Substitutions in a minibinder against dihydrofolate reductase

Target, dihydrofolate reductase: MIIMIYACDENNAIGKDGDLPWRQSTDLQHFKSITSGGTIVMGRKTWESLPGKLPNRRHVVLTRGVRTDVETATFDEILEMAKSQDLFVIGGGEIYELFLPHTDIIHRTIIHCVVEQPDTFAPEIDDSKFTLDEEKFVDKSPRDQYDMTFQKLLIRHSL

Starting binder, 65 residues: MEELLEEFKKLYKEEKRYGVQSYKFASAIKEFESIYEKNKDKKDKKLEKAYEYVEKRKEERLELL

Predicted starting complex, target first:
Amino acid sequence: MIIMIYACDENNAIGKDGDLPWRQSTDLQHFKSITSGGTIVMGRKTWESLPGKLPNRRHVVLTRGVRTDVETATFDEILEMAKSQDLFVIGGGEIYELFLPHTDIIHRTIIHCVVEQPDTFAPEIDDSKFTLDEEKFVDKSPRDQYDMTFQKLLIRHSL
Amino acid sequence: MEELLEEFKKLYKEEKRYGVQSYKFASAIKEFESIYEKNKDKKDKKLEKAYEYVEKRKEERLELL
């Protein structure tokens, strides 16, 4: 399956100036909990934003080019891999847009803020194609700036 | 070099306190690693200690992710 995971503000913003526009330790733990032991799929910019390889996860960068620092795959190779394992698409914005038509599950966190002058957004989710399966409001901890809501969206099968 | 290490320490303190995943922190690590690779043959004790410090903080951050 293809599983998408991201956090956005109340206006669907996911980034500003090449960084996350918030400090949400609780959401980072949520991300770790969902993706640990799995395969994470990302674009070049997201790979380059990481301090290194994340523990206990297979990293795959979507590219047609050659890299020596990380495993790479083409779009078609990733779709083939998804037939036999769960793949977690972790960004960025262009990568979310590319995989949305093939996505079975969306883990979306709503960070309860409004980012000033965001430059990167999550894809628009068509409510006719996805249904909200689970939702949980979470109060901010001392290591969070904002309250948040965890959502799980599932692909709707056409009738 | 000392200036770069002090900037890294500042970024790490913010990352640790707030759990921020920051492009600035990742970039600082990569810049330090590049400087180390270019100069490791000089066997500079200050460089070696700074590299060990940076790599240990990198590992600590990665365990949170």

The site on the target combines helical residues (Ser25, Leu28, Phe31, Lys32, Glu48, Ser49) with loop residues (Gly18, Asp19, Arg23, Gln24, Leu50 through Pro55, Arg57, Arg143). The binder has three helices. Every structure and every verdict on binding here is computed, not measured. Each round makes substitutions in the template, the best design so far, and is judged against it.

Round 1. Q: In the binder's third helix, Leu62 rests on target Gly52 and Pro55, while Leu64 grazes target Lys32. What does Leu62Pro/Leu64Val do? A: The pair is predicted to be harmful, and no reliable binding pose emerges. Proline lacks the amide hydrogen a helix needs, and valine is a poor helix former, so either may unsettle this end of the binder.

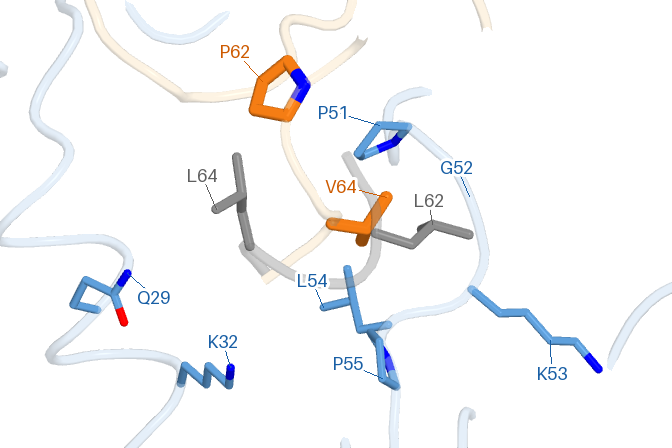
Leu62Pro/Leu64Val near target Lys32, Gly52 and Pro55, with old side chains in gray, new ones in orange and target residues in blue. Here and below, any dashes link polar atoms that lie close in one sampled model; the discussion ignores those that don't recur across predictions.

Round 2. Q: Binder Lys30, in the second helix, hydrogen-bonds to the backbone of target Glu48 and Leu50, and the backbone of binder Glu63 bonds to target Lys32. How does changing both, along with the same two leucines, in Lys30Tyr/Leu62Arg/Glu63Gln/Leu64Met fare? A: It underperforms in silico, with its placement uncertain. Tyrosine may not reproduce lysine's bonds, and arginine brings charge to a nonpolar contact, but the four effects cannot be separated.

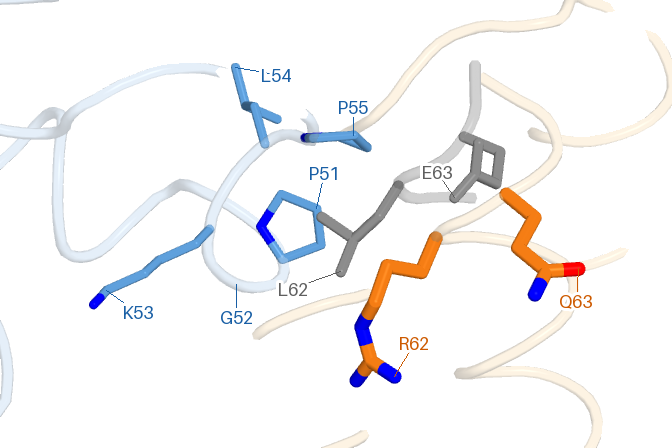
Leu62Arg and Glu63Gln beside target Pro51 through Pro55.

Round 3. Q: What if Leu62Pro/Leu64Asp replaces the binder leucines that meet target Gly52, Pro55 and, faintly, Lys32? A: The prediction is again harmful, with no trustworthy pose. Aspartate could in principle pair with target Lys32, but like proline it tends to weaken helices.

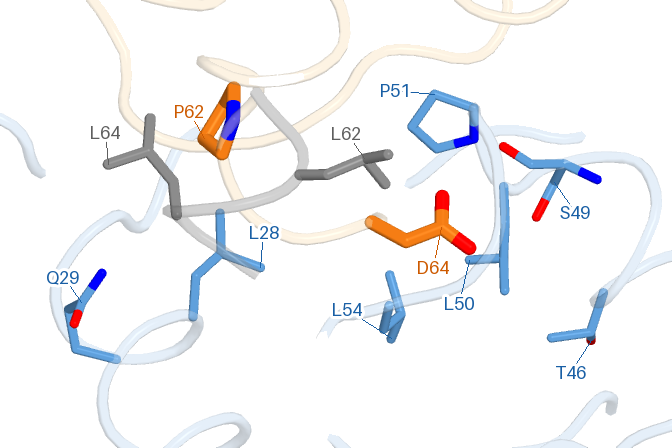
Leu62Pro/Leu64Asp laid onto the template's pose, near target Leu28, Gln29, Pro51 and Leu54.

Round 4. Q: In the binder's first helix, Arg17 makes a backbone hydrogen bond to target Arg143, and Tyr18 lies against target Arg23. What comes of Arg17Leu/Tyr18Phe? A: The change is predicted to be harmless but brings no gain, so the template stays. Binder Phe18 keeps the contact with target Arg23, suggesting that the hydroxyl is dispensable. Binder Leu17 loses the bond and only brushes that same arginine.

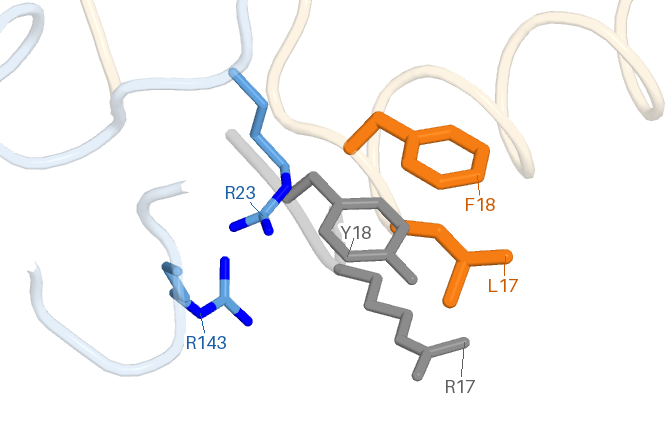
Arg17Leu/Tyr18Phe with target Arg23 and Arg143.

Round 5. Q: Binder Tyr23, in the second helix, contacts target Asp19 and Ser49 and bonds to Asp19 through its backbone, whereas binder Ser34 has no steady partner. Does Tyr23Phe/Ser34Glu matter? A: In silico it performs about as well as the template, which is retained. Binder Phe23 preserves tyrosine's contacts, so this hydroxyl also seems unnecessary, and Glu34 finds no lasting partner. The backbone bonds from binder Lys16 and Arg17 to target Arg143 disappear without evident cost.

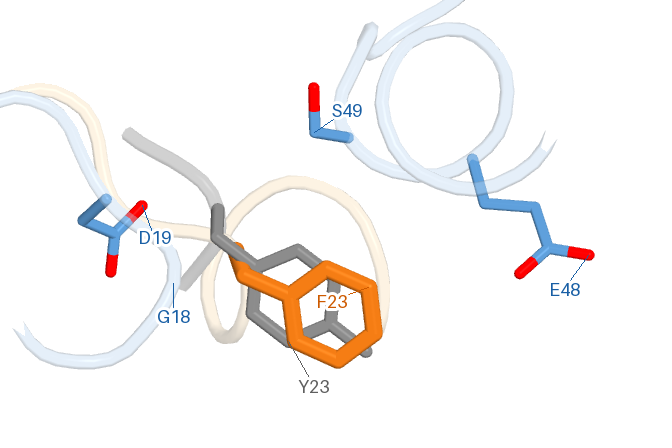
Tyr23Phe among target Gly18, Asp19, Glu48 and Ser49.

Round 6. Q: Binder Ile29, in the second helix, only skims target Pro51, as binder Leu64 does target Lys32. What is the effect of Ile29Leu/Leu64Lys? A: The variant underperforms in silico and cannot be placed with confidence. Such faint contacts do not explain the loss, though a lysine near target Lys32 might be repelled.

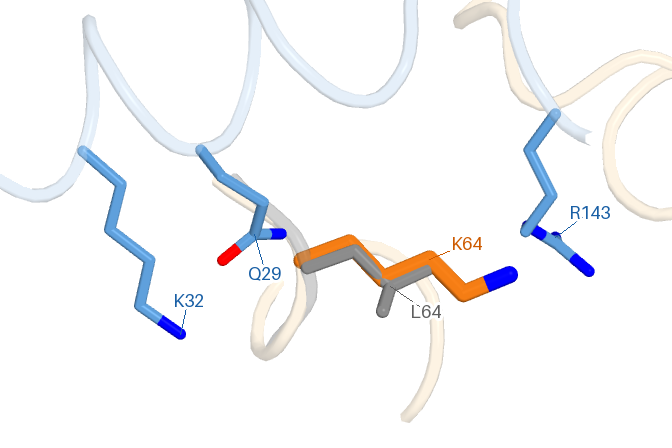
Leu64Lys laid onto the template's pose, near target Gln29, Lys32 and Arg143.

Round 7. Q: The binder's last residue, Leu65, nestles against target Leu28, Pro51 and Leu54, with a backbone bond to Arg57. Binder Glu63 has its backbone bond to target Lys32. How does Glu63Arg/Leu65His compare? A: These substitutions are predicted to be harmful, leaving no dependable pose. Polar histidine probably suits the hydrophobic patch poorly, and arginine adds positive charge near target Lys32.

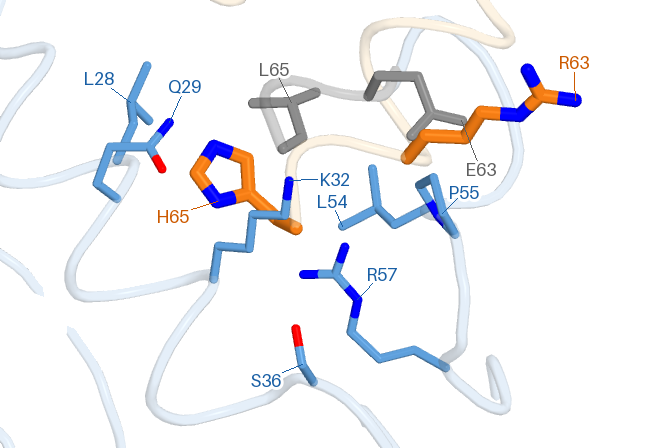
Glu63Arg/Leu65His laid onto the template's pose, near target Leu28, Lys32, Leu54 and Arg57.

Round 8. Q: Tyr18Glu/Lys30Tyr/Leu62Phe/Glu63Asp alters the binder residues that meet target Arg23, the Glu48 and Leu50 backbone, Gly52 and Pro55, and Lys32, respectively. What follows? A: The design underperforms in silico, and its docking is unresolved. Losing the ring at binder position 18 or adding bulk at 30 and 62 could each contribute, but none is tested alone.

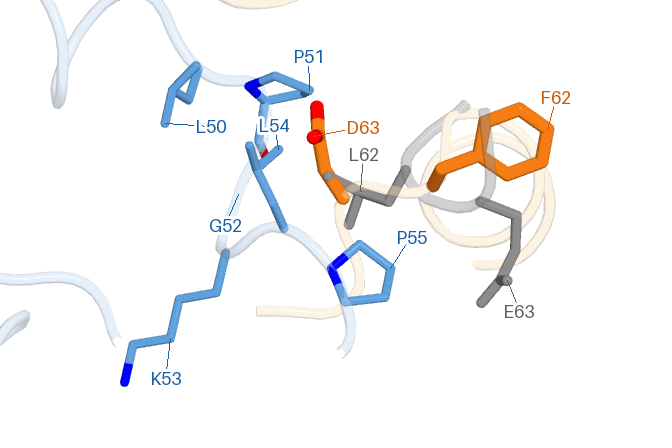
Leu62Phe and Glu63Asp laid onto the template's pose, beside target Leu50 through Pro55.

Round 9. Q: Binder Glu15, in the first helix, has no steady contact, while Ile29, Leu62 and Leu65 border the target loop around Pro51. What does Glu15Asp/Ile29Met/Leu62His/Leu65His bring? A: Its predicted effect is harmful, and no convincing pose is found. Trading two packing leucines for polar rings plausibly weakens the hydrophobic contact.

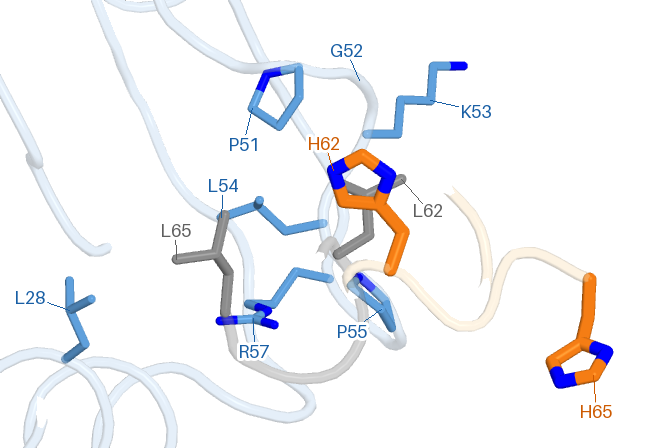
Leu62His and Leu65His laid onto the template's pose, near target Leu28, Pro51, Pro55 and Arg57.

Round 10. Q: Binder Gln21, in the loop after the first helix, lightly touches target Leu28 and Ser49, and binder Tyr23 sits on target Asp19 and Ser49. Where does Gln21Val/Tyr23His land? A: It comes out roughly level in silico, and the template is kept. Its pose is uncertain, however, so no contacts can be cited to explain the tie.

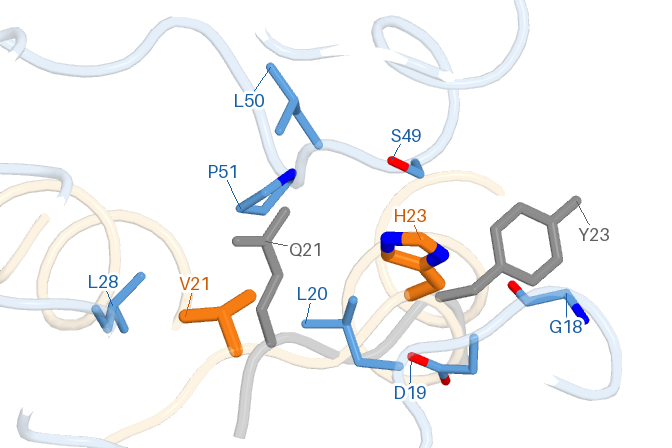
Gln21Val/Tyr23His near target Asp19, Leu28, Ser49 and Pro51.

Round 11. Q: Binder Lys24, in the second helix, grazes target Asp19, and binder Leu62 covers target Gly52 and Pro55. What happens with Lys24Thr/Leu62Tyr? A: The template outperforms it in silico, and the variant has no credible pose. Tyrosine may fit the loop less well than leucine, or removing a positive charge near target Asp19 may matter.

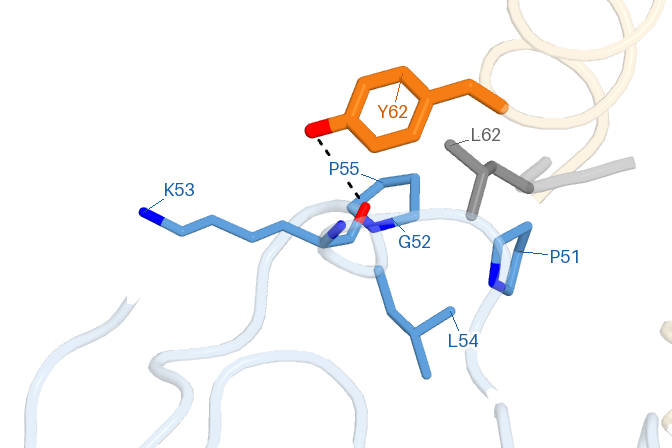
Leu62Tyr beside target Pro51 through Pro55.

Round 12. Q: The binder's loop residue Ser22 brushes target Asp19, Tyr23 lies on target Asp19 and Ser49, Ala26 in the second helix meets target Pro51, and Leu62 meets target Gly52 and Pro55. How does Ser22Asp/Tyr23Gln/Ala26Arg/Leu62Met do? A: The set is predicted to be harmful, with no firm placement. Arginine may be too large for alanine's space, and the new aspartate could repel target Asp19.

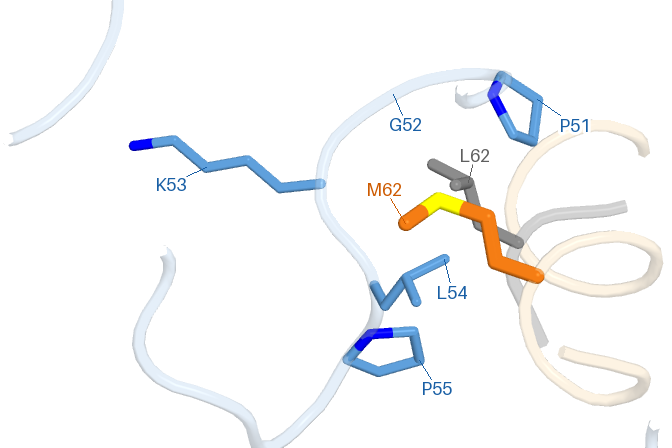
Leu62Met beside target Pro51 through Pro55.

Round 13. Q: Binder Arg17 bonds through its backbone to target Arg143, and binder Gln21 skims target Leu28 and Ser49. What does Arg17Lys/Gln21Pro change? A: It is predicted to be neutral, so the starting design remains the template. Binder Lys17 makes only glancing contact with target Arg143, as Pro21 does with target Leu28 and Pro51. The binder's loop apparently tolerates proline.

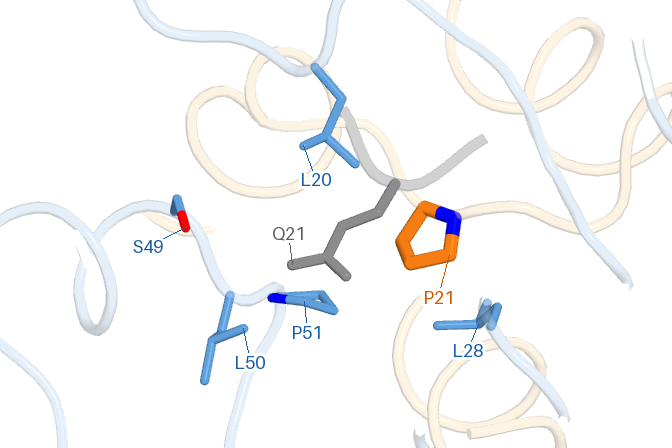
Gln21Pro near target Leu20, Leu28, Ser49 and Pro51.

Round 14. Q: Binder Lys30 bonds to the backbone of target Glu48 and Leu50, and binder Leu65 lies against target Leu28, Pro51 and Leu54. What results from Lys30His/Leu65Met? A: The pair is predicted to be helpful and becomes the template. Binder His30 keeps the hydrogen bonds and adds packing on target Pro51, while Met65 retains leucine's contacts, including the backbone bond to target Arg57. Binder Tyr23 also gains contact with target Gly18. A compact ring that both bonds and packs may explain the gain, though flexible, nonpolar methionine could share the credit.

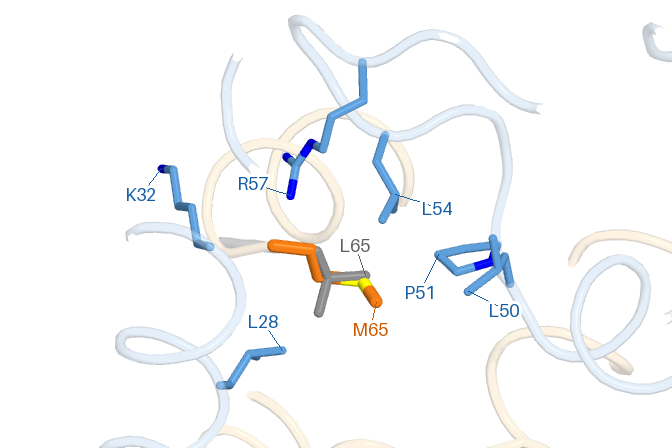
Leu65Met among target Leu28, Pro51, Leu54 and Arg57.

Round 15. Q: In this template, binder Tyr18 leans on target Arg23, and binder Gln21 only grazes target Asp19, Leu20, Trp22 and Arg23. How does Tyr18His/Gln21Val fare? A: It outperforms the template in silico and replaces it. Binder His18 stays on target Arg23, Val21 settles on target Pro51, and binder Gly19 gains a backbone bond to target Ser25. Binder Tyr23 and Leu62 lose contact with target Gly18 and Leu54, respectively, and binder Leu64 loses a backbone bond to target Gln29. Valine's nonpolar contact may help, but it gave no gain alongside Tyr23His in round 10, so context seems to matter.

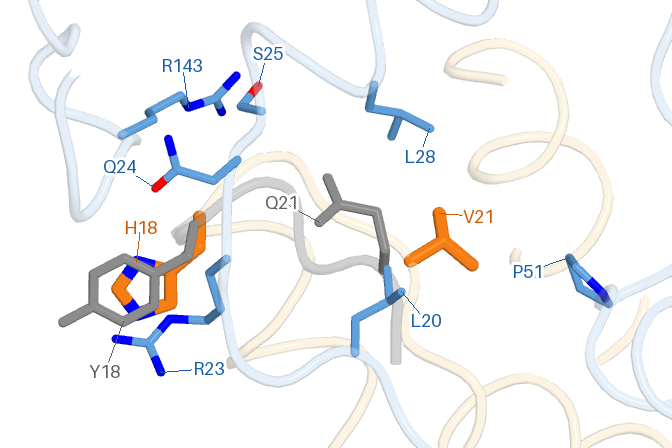
Tyr18His/Gln21Val near target Arg23, Ser25, Leu28 and Pro51.

Round 16. Q: Binder Arg17 now hardly reaches target Arg143, and binder Tyr23 contacts target Asp19, Leu20 and Ser49. Binder Lys38 and Arg61, in the second and third helices, have no steady partners. What does Arg17Glu/Tyr23Val/Lys38Glu/Arg61Met do? A: The combination is predicted to be helpful and is carried forward. Binder Glu17 restores the backbone bond to target Arg143. Binder Val23 fits against target Gly18, Asp19 and Ser49 and keeps the backbone bond to Asp19, while Glu38 and Met61 stay unengaged. Shedding positive charge may suit a site rich in arginine and lysine, but no substitution is isolated.

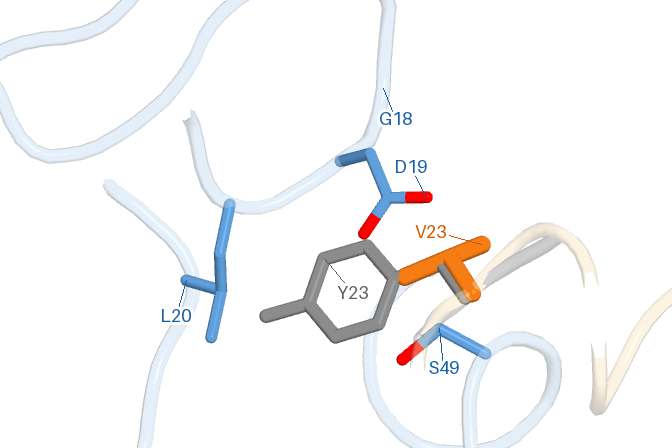
Tyr23Val among target Gly18, Asp19, Leu20 and Ser49.

Round 17. Q: Binder Glu17 and Glu63 make backbone bonds to target Arg143 and Lys32, respectively. Binder Ala26 sits against target Leu50 and Pro51, and Ile29 against that same proline. What comes of Glu17Ala/Ala26Leu/Ile29Met/Glu63Asp? A: It underperforms by a wide margin in silico, yields no reliable pose and is dropped. Leucine may crowd position 26, as arginine may have in round 12, although the other three substitutions could contribute.

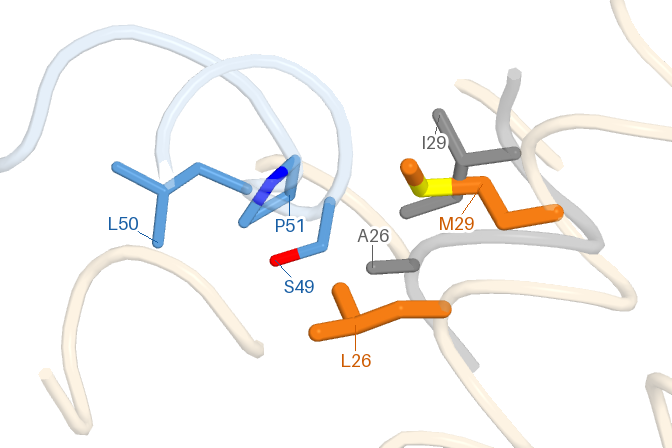
Ala26Leu and Ile29Met against target Ser49, Leu50 and Pro51.

The best design is the round 16 template. It far outperforms the start in silico, has a confidently predicted interface, and carries Arg17Glu/Tyr18His/Gln21Val/Tyr23Val/Lys30His/Lys38Glu/Arg61Met/Leu65Met.

Final binder: MEELLEEFKKLYKEEKEHGVVSVKFASAIHEFESIYEENKDKKDKKLEKAYEYVEKRKEEMLELM

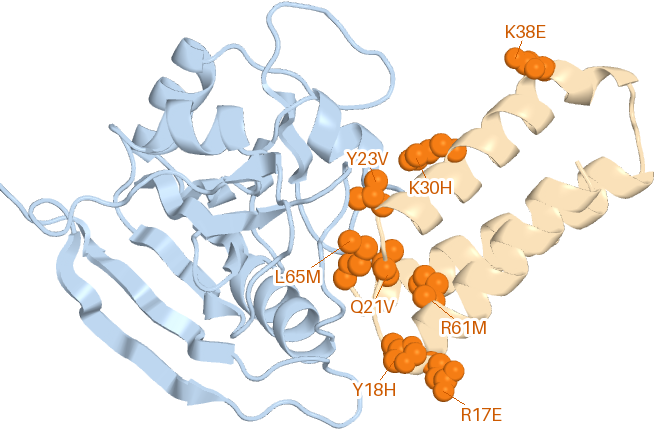
The whole final complex, with the target in pale blue, the binder in pale orange and side chains that differ from the start as orange spheres.

What does this target want? The predictions favor mostly nonpolar packing around target Pro51, supplied by binder Val21, Ala26, Ile29, His30, Leu62 and Met65. They favor a small residue at binder position 26, and at 30 a side chain such as histidine that also bonds to the backbone of target Glu48 and Leu50. Position 65 does best with an aliphatic chain against target Leu28 and Leu54.

Elsewhere, the predictions favor a ring at binder position 18 against target Arg23, and accept valine or an aromatic residue at 23 against target Asp19 and Ser49. Backbone bonds from binder positions 17, 19, 23, 24, 63 and 65 reach target Arg143, Ser25, Asp19, Lys32 and Arg57, so preserving the binder's local shape probably matters too.

The changes to avoid, by these predictions, are proline in the third helix, bulk at binder position 26, tyrosine at 30 and histidine at 65. Every variant that replaced binder Ile29, Leu62, Glu63 or Leu64 also underperformed in silico. Since substitutions always came in groups, these preferences are inferences about each position.